The target was a bacterial DUF3253 domain-containing protein.

Target sequence: MPQHERQTDQRLERAILELLDGRAPGATICPSDAARAVFEGEDDGWRALMEPARRAARRLATAGEVEITQAGRPVDPDKARGPIRIRRLR

Starting nanobody (VHH) binder, numbered sequentially along the chain: EVQLVESGGGLVQPGGSLTLSCAASGFTFSDYIMAWYRQAPGKKRELVAAISLSGFTYYMDSVKGRFTISRDNAKNSVYLQMNSLRAEDTAVYYCARRRLGRRRPDSWGQGTLVTVSS

Folding the sequences together gives this model.
């Protein structure tokens, strides 16, 4: 796996945690917040980081760092379809 | 009564391999995230690997590519295949279960000692 791709995955995980830690307890973000935070362009190229950002969220959820919600309810991150929210577990 | 019983620890040379097993009972195994933690002398217990209800995995950076977590829901068991072992992997390894949406495990095994020494 390319070194740049591994670095991008790590940056997305860090971005998720940093965004959540910078917000009030219980606040949520969506994967696009992390994708935009990591993306360094002026266009909508951040969309290519959406699936990597969702994958990063699933890794963090499996590790116990965050939870994935839909309609305010925790969901199995492996089965979730459609828009998700990410919340920090403390 | 929830029970998690680890086995498979032992003494191994650097570069060697071990397979840890954890037999679970007393709960609906397939409803839980399962994990391996380790604690080296003088250090805090740290998450090594975890596996979700549907089999999605997490690994700490220093073991990725060397360790593989797996689960067999029919046998109520979770495994940790450890390859290319290094001295820094020496620790007591603990099997743990965690509910979805909880940060901390709610049950732990007794631990199994892995020693990597030349």
């Amino acid at each position: 796996m390319p070194q740049h791709e591994r670095q991008t995955d790590q940056r997305l995980e860090r971005a998720i945690l940093e965004l959540l830690d910078g917000r009030a307890p219980g606040a949520t973000i969506c994967p696009s917040d992390a994708a935009r935070a990591v993306f360094e362009g002026e266009d909508d190229g951040w969309r290519a980081l959406m699936e990597p950002a969702r994958r990063a969220a699933r890794r963090l959820a499996t590790a116990g760092e965050v939870e994935i919600t839909q309609a305010g309810r925790p969901v199995d991150p492996d089965k979730a379809r459609g828009p998700i929210r990410i919340r920090r577990l403390r | 009564e929830v029970q998690l019983v680890e086995s498979g620890g032992g003494l191994v040379q650097p570069g060697g391999s071990l397979t840890l097993s954890c037999a679970a009972s007393g709960f609906t195994f397939s409803d839980y995230i399962m994990a391996w933690y380790r604690q080296a002398p003088g250090k805090k217990r740290e998450l090594v690997a975890a596996i979700s209800l549907s089999g999605f995995t997490y690994y700490m950076d220093s073991v990725k590519g060397r360790f593989t977590i797996s689960r067999d829901n029919a046998k109520n068991s979770v495994y940790l295949q450890m390859n290319s072992l290094r001295a820094e992997d020496t620790a007591v390894y603990y099997c743990a279960r965690r509910r979805l949406g909880r940060r901390r495990p709610d049950s732990w095994g007794q631990g199994t000692l892995v020693t990597v020494s030349s």

All structures and effects on binding were computed predictions, not measurements.

In trial 1, I33Y increased the binder's predicted affinity relative to the starting design. In CDR1, the isoleucine had only grazed target T62, whereas the tyrosine packed against this helix residue. The larger, flat ring probably filled a gap at the interface, which appeared to outweigh the loss of a hydrogen bond from binder S54 to target D78. The variant became the working design, the base and reference for subsequent trials.

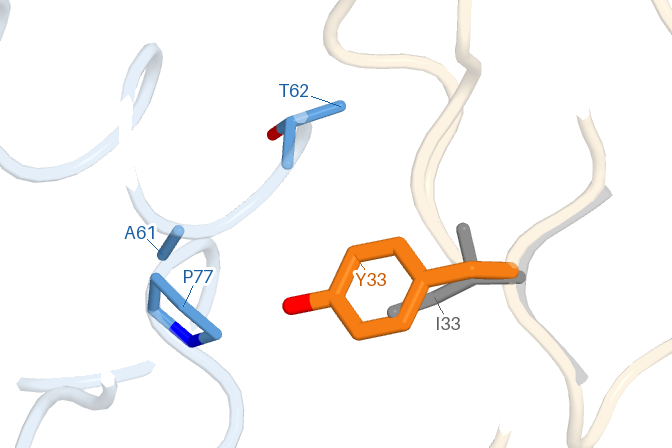
I33Y beside target A61, T62 and P77, with the old side chain in gray, the new one in orange and target residues in blue. Throughout, dashed lines are the polar contacts of just the one model drawn; the discussion ignores those that don't recur across predictions.

In trial 2, S52Y/Y58W greatly weakened predicted binding. In CDR2, S52 had formed a hydrogen bond to target D78, and Y58 had rested against target T62 and A63. The variant could not be placed reliably on the target, so its contacts were unknown. Both substitutions added bulk and may have crowded a close fit, but their effects could not be separated. Neither was kept.

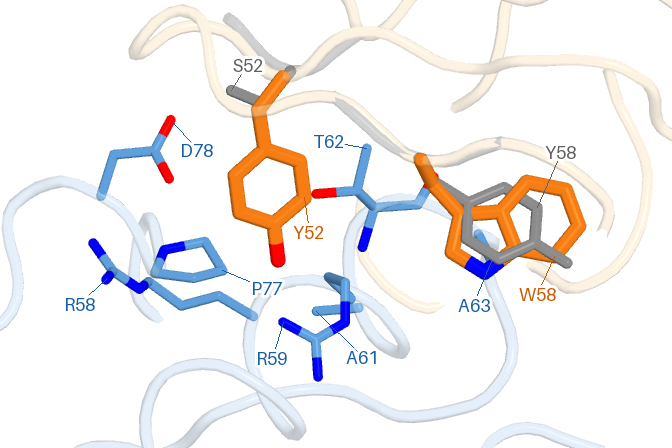
S52Y/Y58W laid onto the earlier design's pose, with target R58, R59, A61, T62, A63, P77 and D78.

The Y33Q variant of trial 3 was predicted to engage the target far more weakly than the working design. Glutamine only brushed target A61 and T62, giving up the tyrosine's close contact with T62. A flexible polar side chain apparently could not replace the broad face of the ring, and Y33 stayed.

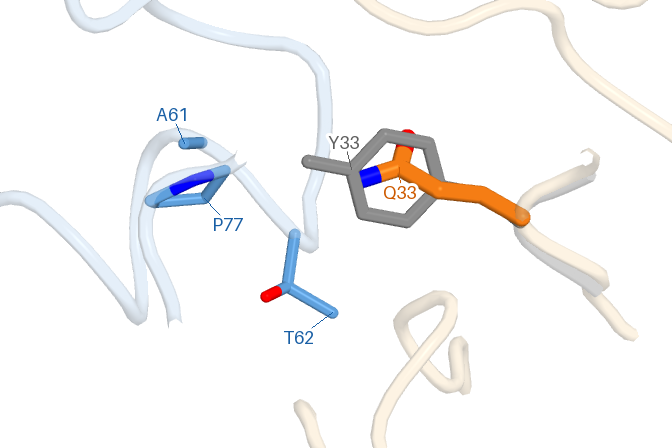
Y33Q with target A61, T62 and P77.

In trial 4, computed affinity following Y33R decreased sharply. The tyrosine had lain against target T62, but no dependable binding arrangement emerged with arginine. Length alone therefore seemed insufficient at this position, and a positive charge may have been poorly suited to the uncharged surface around T62. The substitution was discarded.

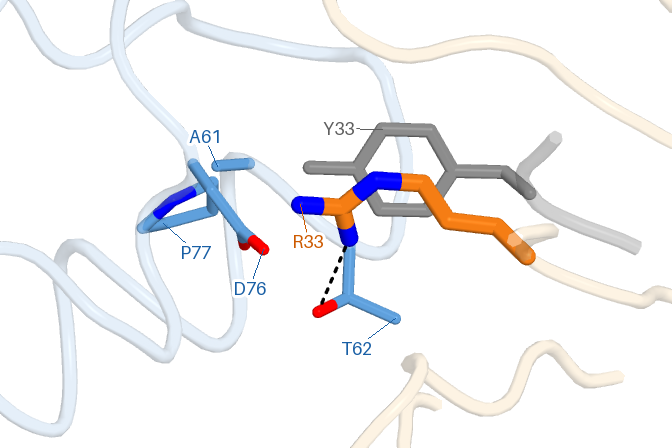
Y33R with target A61, T62, D76 and P77.

In trial 5, R98H substantially weakened modelled binding. This CDR3 arginine had formed hydrogen bonds to the backbone of target A61 and T62, whereas histidine made only marginal contact with target G64. Carbonyl groups near the end of a helix are good partners for arginine, and histidine was probably too short to reach them. Binder L100 also lost contact with target V75. New hydrogen bonding from binder S54 to target D78, and contact between binder Y58 and target R59, did not compensate, so R98 was retained.

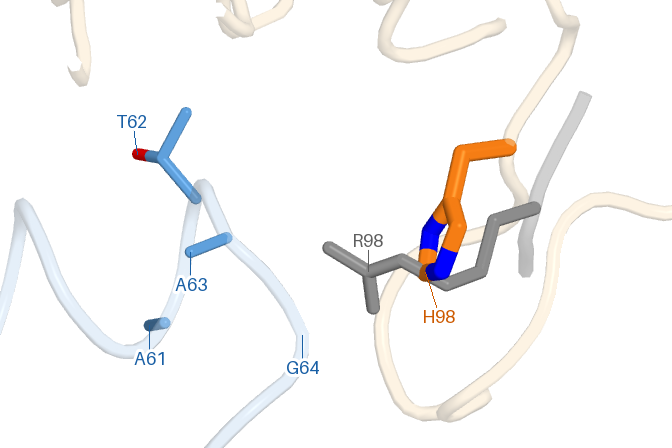
R98H with target A61, T62, A63 and G64.

For the Y33I/F56L variant of trial 6, predicted engagement declined. Restoring isoleucine loosened the contact with target T62. In CDR2, F56 had lain along target R55, R58 and R59, whose long side chains can accommodate an aromatic ring, while leucine contacted target R58 and D78. Binder S54 regained its hydrogen bond to D78. Because reversing trial 1 could by itself explain the decline, the effect of leucine remained uncertain. The pair was not carried forward.

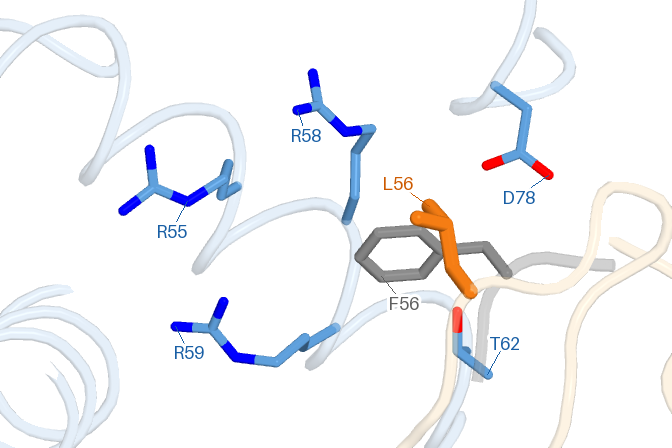
F56L with target R55, R58, R59, T62 and D78.

In trial 7, predicted affinity after A50L/G101I fell steeply. A50 in CDR2 had sat against target T62, and G101 in CDR3 had skimmed target E67 and L89. The variant had no trustworthy placement. Leucine may have been too large for the space beside T62, or replacing glycine may have restricted the CDR3 backbone, but the trial did not distinguish these possibilities. Both substitutions were dropped.

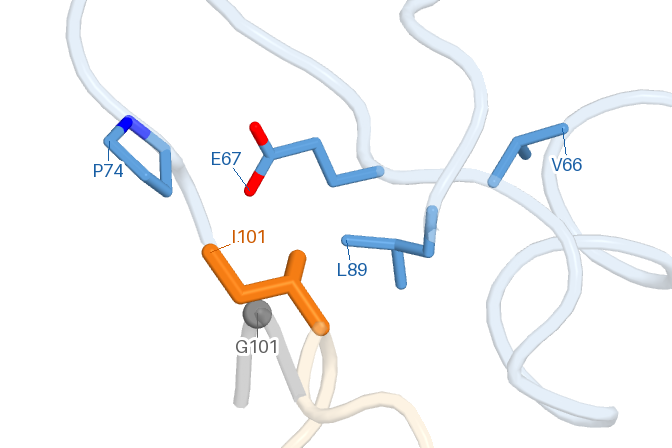
G101I laid onto the earlier design's pose, with target V66, E67, P74 and L89.

In trial 8, Y33I/F56Y greatly weakened computed binding and was rejected. I33 again made little contact with target T62, and Y56 met target R58 and D78 in place of the R55, R58 and R59 stretch. This variant differed from that of trial 6 only at position 56, suggesting that tyrosine was less suitable than leucine alongside I33. Burial of the hydroxyl may have been costly, although the similar contacts at position 56 did not explain the difference.

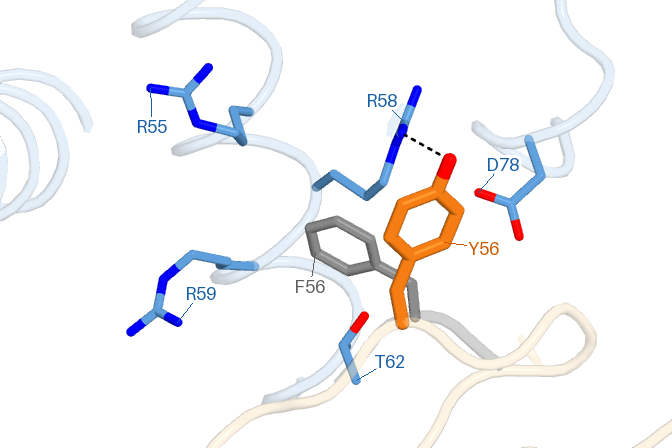
F56Y with target R55, R58, R59, T62 and D78.

The R98Q/R103Y variant of trial 9 showed much weaker modelled engagement. Binder R98 had bonded to the target backbone at A61 and T62. R103, also in CDR3, had formed a salt bridge with target E65 and lain against target L89 and R90, close to the like charge of target R88. With both arginines replaced, the binding geometry was unresolved. Losing R98 had been damaging on its own in trial 5, so no separate cost could be assigned to R103Y. The working design was unchanged.

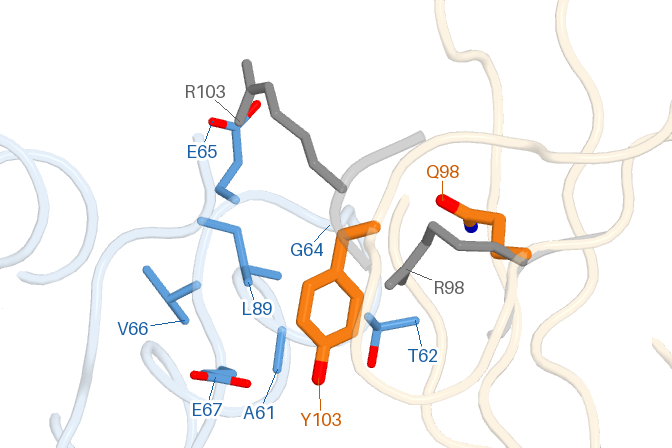
R98Q/R103Y laid onto the earlier design's pose, with target A61, T62, G64, E65, V66, E67 and L89.

In trial 10, expected affinity following T57L decreased. This CDR2 threonine had lightly contacted target R59 and T62, and leucine kept only the glancing contact with T62, while binder S54 gained a hydrogen bond to target D76. These small changes did not account for the decline, though the extra hydrophobic surface evidently found no close partner. T57 was kept.

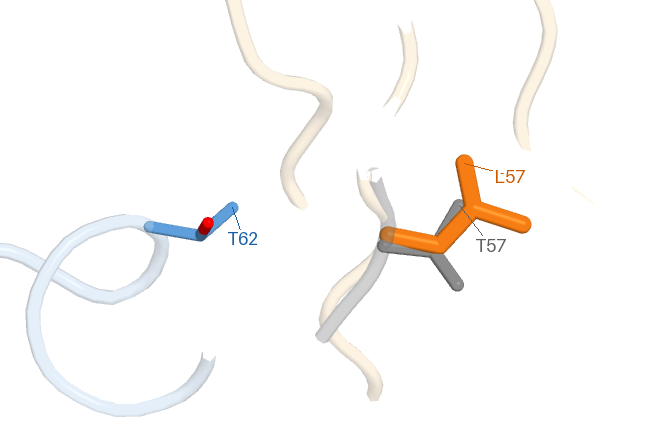
T57L with target T62.

In trial 11, A50N/L53K severely weakened predicted binding. Both positions lay in CDR2, where A50 had fitted against target T62 and L53 had just reached target D76. Although lysine could in principle pair with that aspartate, there was no reliable complex to support such a contact. As in trial 7, a larger residue at position 50 may have crowded T62, but it was again not tested alone. Neither substitution was adopted.

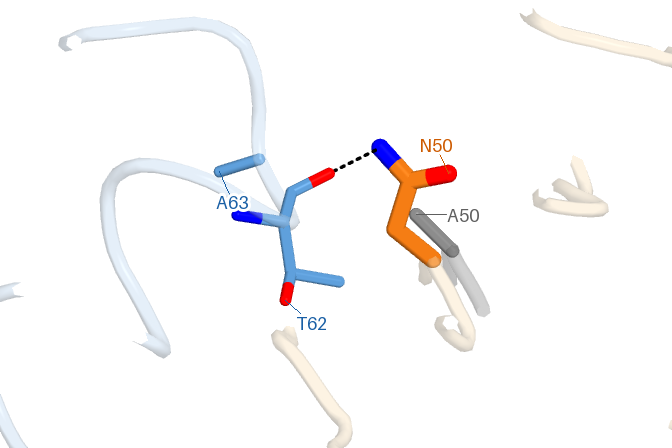
A50N with target T62 and A63.

For the R98V/G101P variant of trial 12, computed engagement dropped markedly, and the binder's position on the target was uncertain. Valine had no side-chain donor to replace the hydrogen bonds from R98 to target A61 and T62. Proline may also have distorted CDR3 where glycine had passed close to target E67 and L89. Either change could have contributed, and both were set aside.

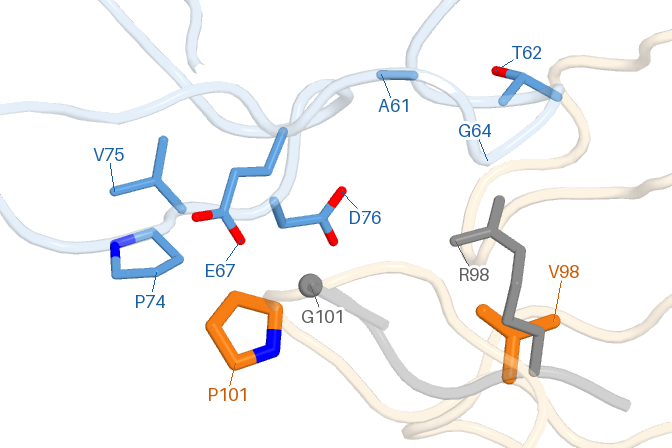
R98V/G101P with target A61, T62, G64, E67, P74, V75 and D76.

In trial 13, modelled affinity after Y58R decreased. Arginine preserved the tyrosine's contacts with target T62 and A63 and added a salt bridge to target E13, while binder S54 gained a backbone hydrogen bond to target D78. However, the new side chain also lay against the positively charged target R59. Repulsion there, or loss of the aromatic ring, may have outweighed the salt bridge. Y58 remained in the working design.

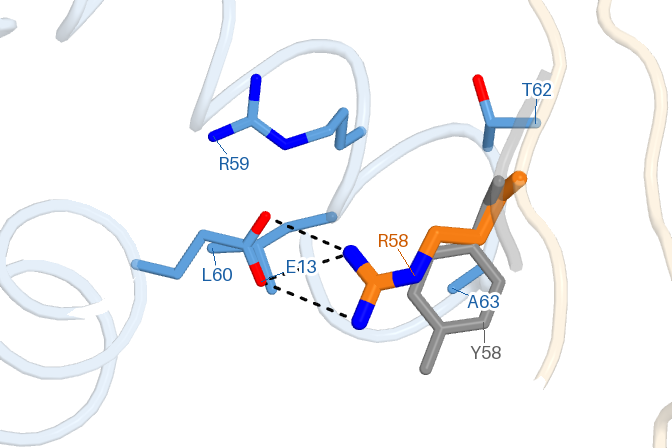
Y58R with target E13, R59, L60, T62 and A63.

In trial 14, S52R greatly weakened predicted binding. The serine's hydrogen bond to target D78 gave way to a salt bridge, and arginine also contacted target P77 and formed a hydrogen bond to target T62. Binder S54 bonded to D78 as well. Despite these additions, the new charge sat close to target R58, and the long side chain may have strained a site better suited to a small one. More contacts did not mean a better design, and S52 was retained.

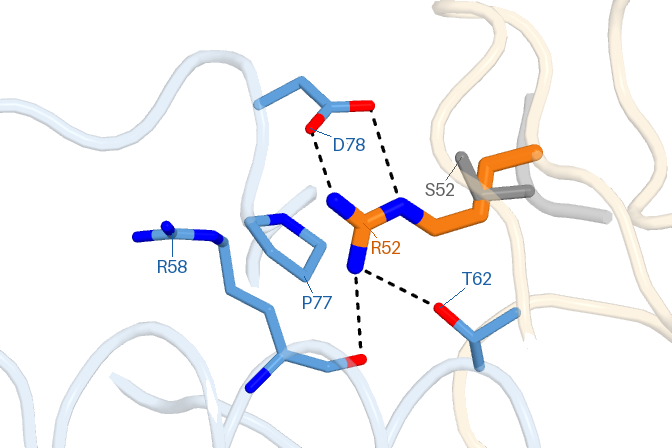
S52R with target R58, T62, P77 and D78.

The S52T/L100I variant of trial 15 was expected to engage the target less well. T52 kept the hydrogen bond to target D78 and pressed against both D78 and target T62. Binder F56 also gained contact with T62 and binder S54 bonded to D78, but binder Y33 lost its packing against T62. In CDR3, L100 had covered target V75 and D76, whereas I100 covered only D76. The added methyl group at position 52 may have disturbed the fit around T62, although neither substitution was isolated. The pair was discarded.

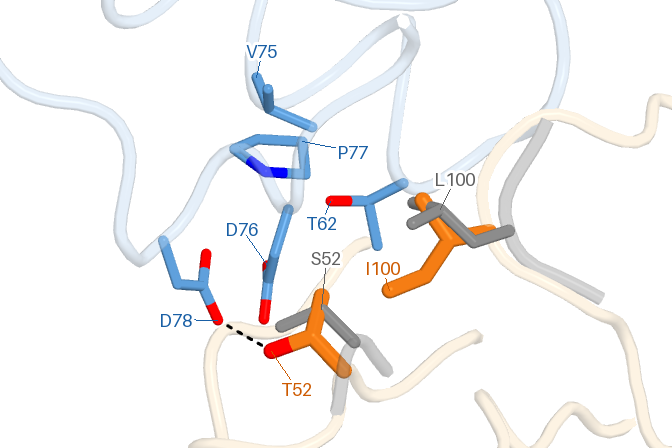
S52T/L100I with target T62, V75, D76, P77 and D78.

In trial 16, predicted affinity following L100I/R103K increased. I100 kept the leucine's contacts with target V75 and D76 and extended along the loop to P74. K103 preserved the arginine's salt bridge with target E65, its contacts with target L89 and R90, and its proximity to target R88. Broader hydrophobic contact with the loop was a plausible explanation, but lysine may also have contributed, and I100 had not reached P74 in trial 15. The gain therefore belonged to the pair, and both substitutions entered the working design.

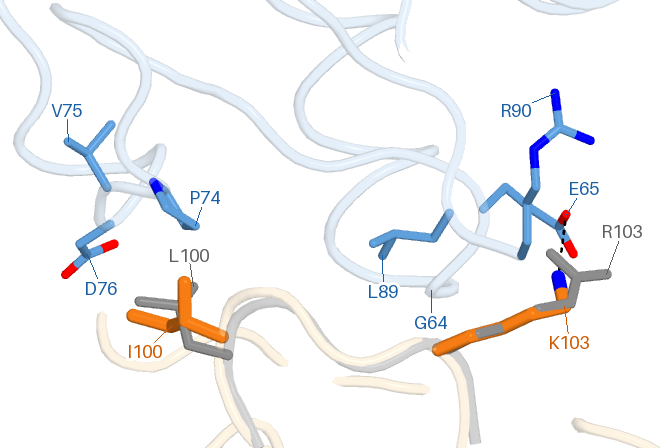
L100I/R103K with target G64, E65, P74, V75, D76, L89 and R90.

In trial 17, R98L/K103R strongly weakened computed binding relative to the updated working design, and no credible complex was obtained. Leucine could not reproduce the side-chain hydrogen bonds from R98 to target A61 and T62. Arginine at position 103 had previously paired with target E65 just as lysine did, so R98L was the more likely cause, consistent with trial 5, though not isolated here. Neither change was kept.

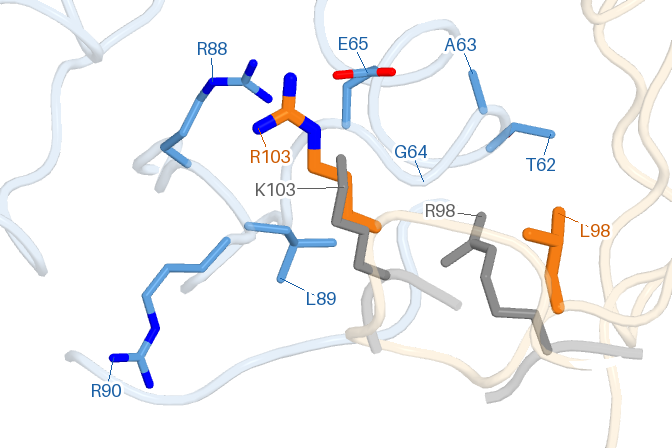
R98L/K103R with target T62, A63, G64, E65, R88, L89 and R90.

For the Y33T variant of trial 18, predicted engagement fell sharply. In the working design, Y33 lay against target A61 and T62, whereas threonine scarcely reached T62. Contacts from binder L53 to target D76 and from binder I100 to target P74 were also lost. The tyrosine may thus have helped seat the neighboring CDRs as well as covering the helix, and it was retained.

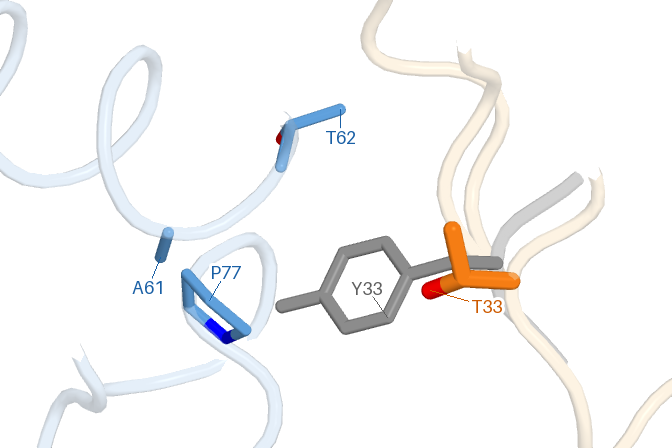
Y33T with target A61, T62 and P77.

The best design overall was that of trial 16, carrying I33Y/L100I/R103K. Its predicted binding was far better than that of the starting design, and its interface was modelled with moderate confidence.

Final sequence: EVQLVESGGGLVQPGGSLTLSCAASGFTFSDYYMAWYRQAPGKKRELVAAISLSGFTYYMDSVKGRFTISRDNAKNSVYLQMNSLRAEDTAVYYCARRRIGRKRPDSWGQGTLVTVSS

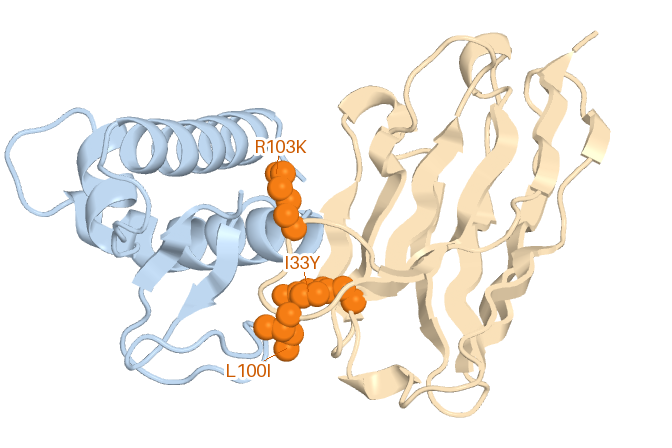
The whole final complex, with the target in pale blue, the binder in pale orange and the I33Y/L100I/R103K side chains as orange spheres.

Taken together, the predictions favored a binder fitted closely around the target's helix end at A61, T62 and A63. The clearest preferences were tyrosine at binder position 33, where isoleucine, glutamine, arginine and threonine all fared worse, and arginine at position 98, which donated hydrogen bonds to the target backbone. Binder L47, a small A50 and an aromatic Y58 completed this patch, while binder F56 lay along target R58 and R59. Positions 50 and 56 were changed only alongside other substitutions, and position 47 was untested.

Along the target loop from P74 to D78, the predictions favored a small hydrogen-bonding serine at binder position 52, accompanied by L53, S54 and an aliphatic residue at position 100. A positive side chain at binder position 103 paired with target E65, and I100 with K103 was the best combination tried. The predictions argued against arginine at binder positions 52 and 58, where it approached target R58 or R59 and fared worse despite a new salt bridge. They also disfavored leucine at binder position 57, every variant lacking Y33 or R98 and, on paired evidence only, enlarging A50 or replacing G101.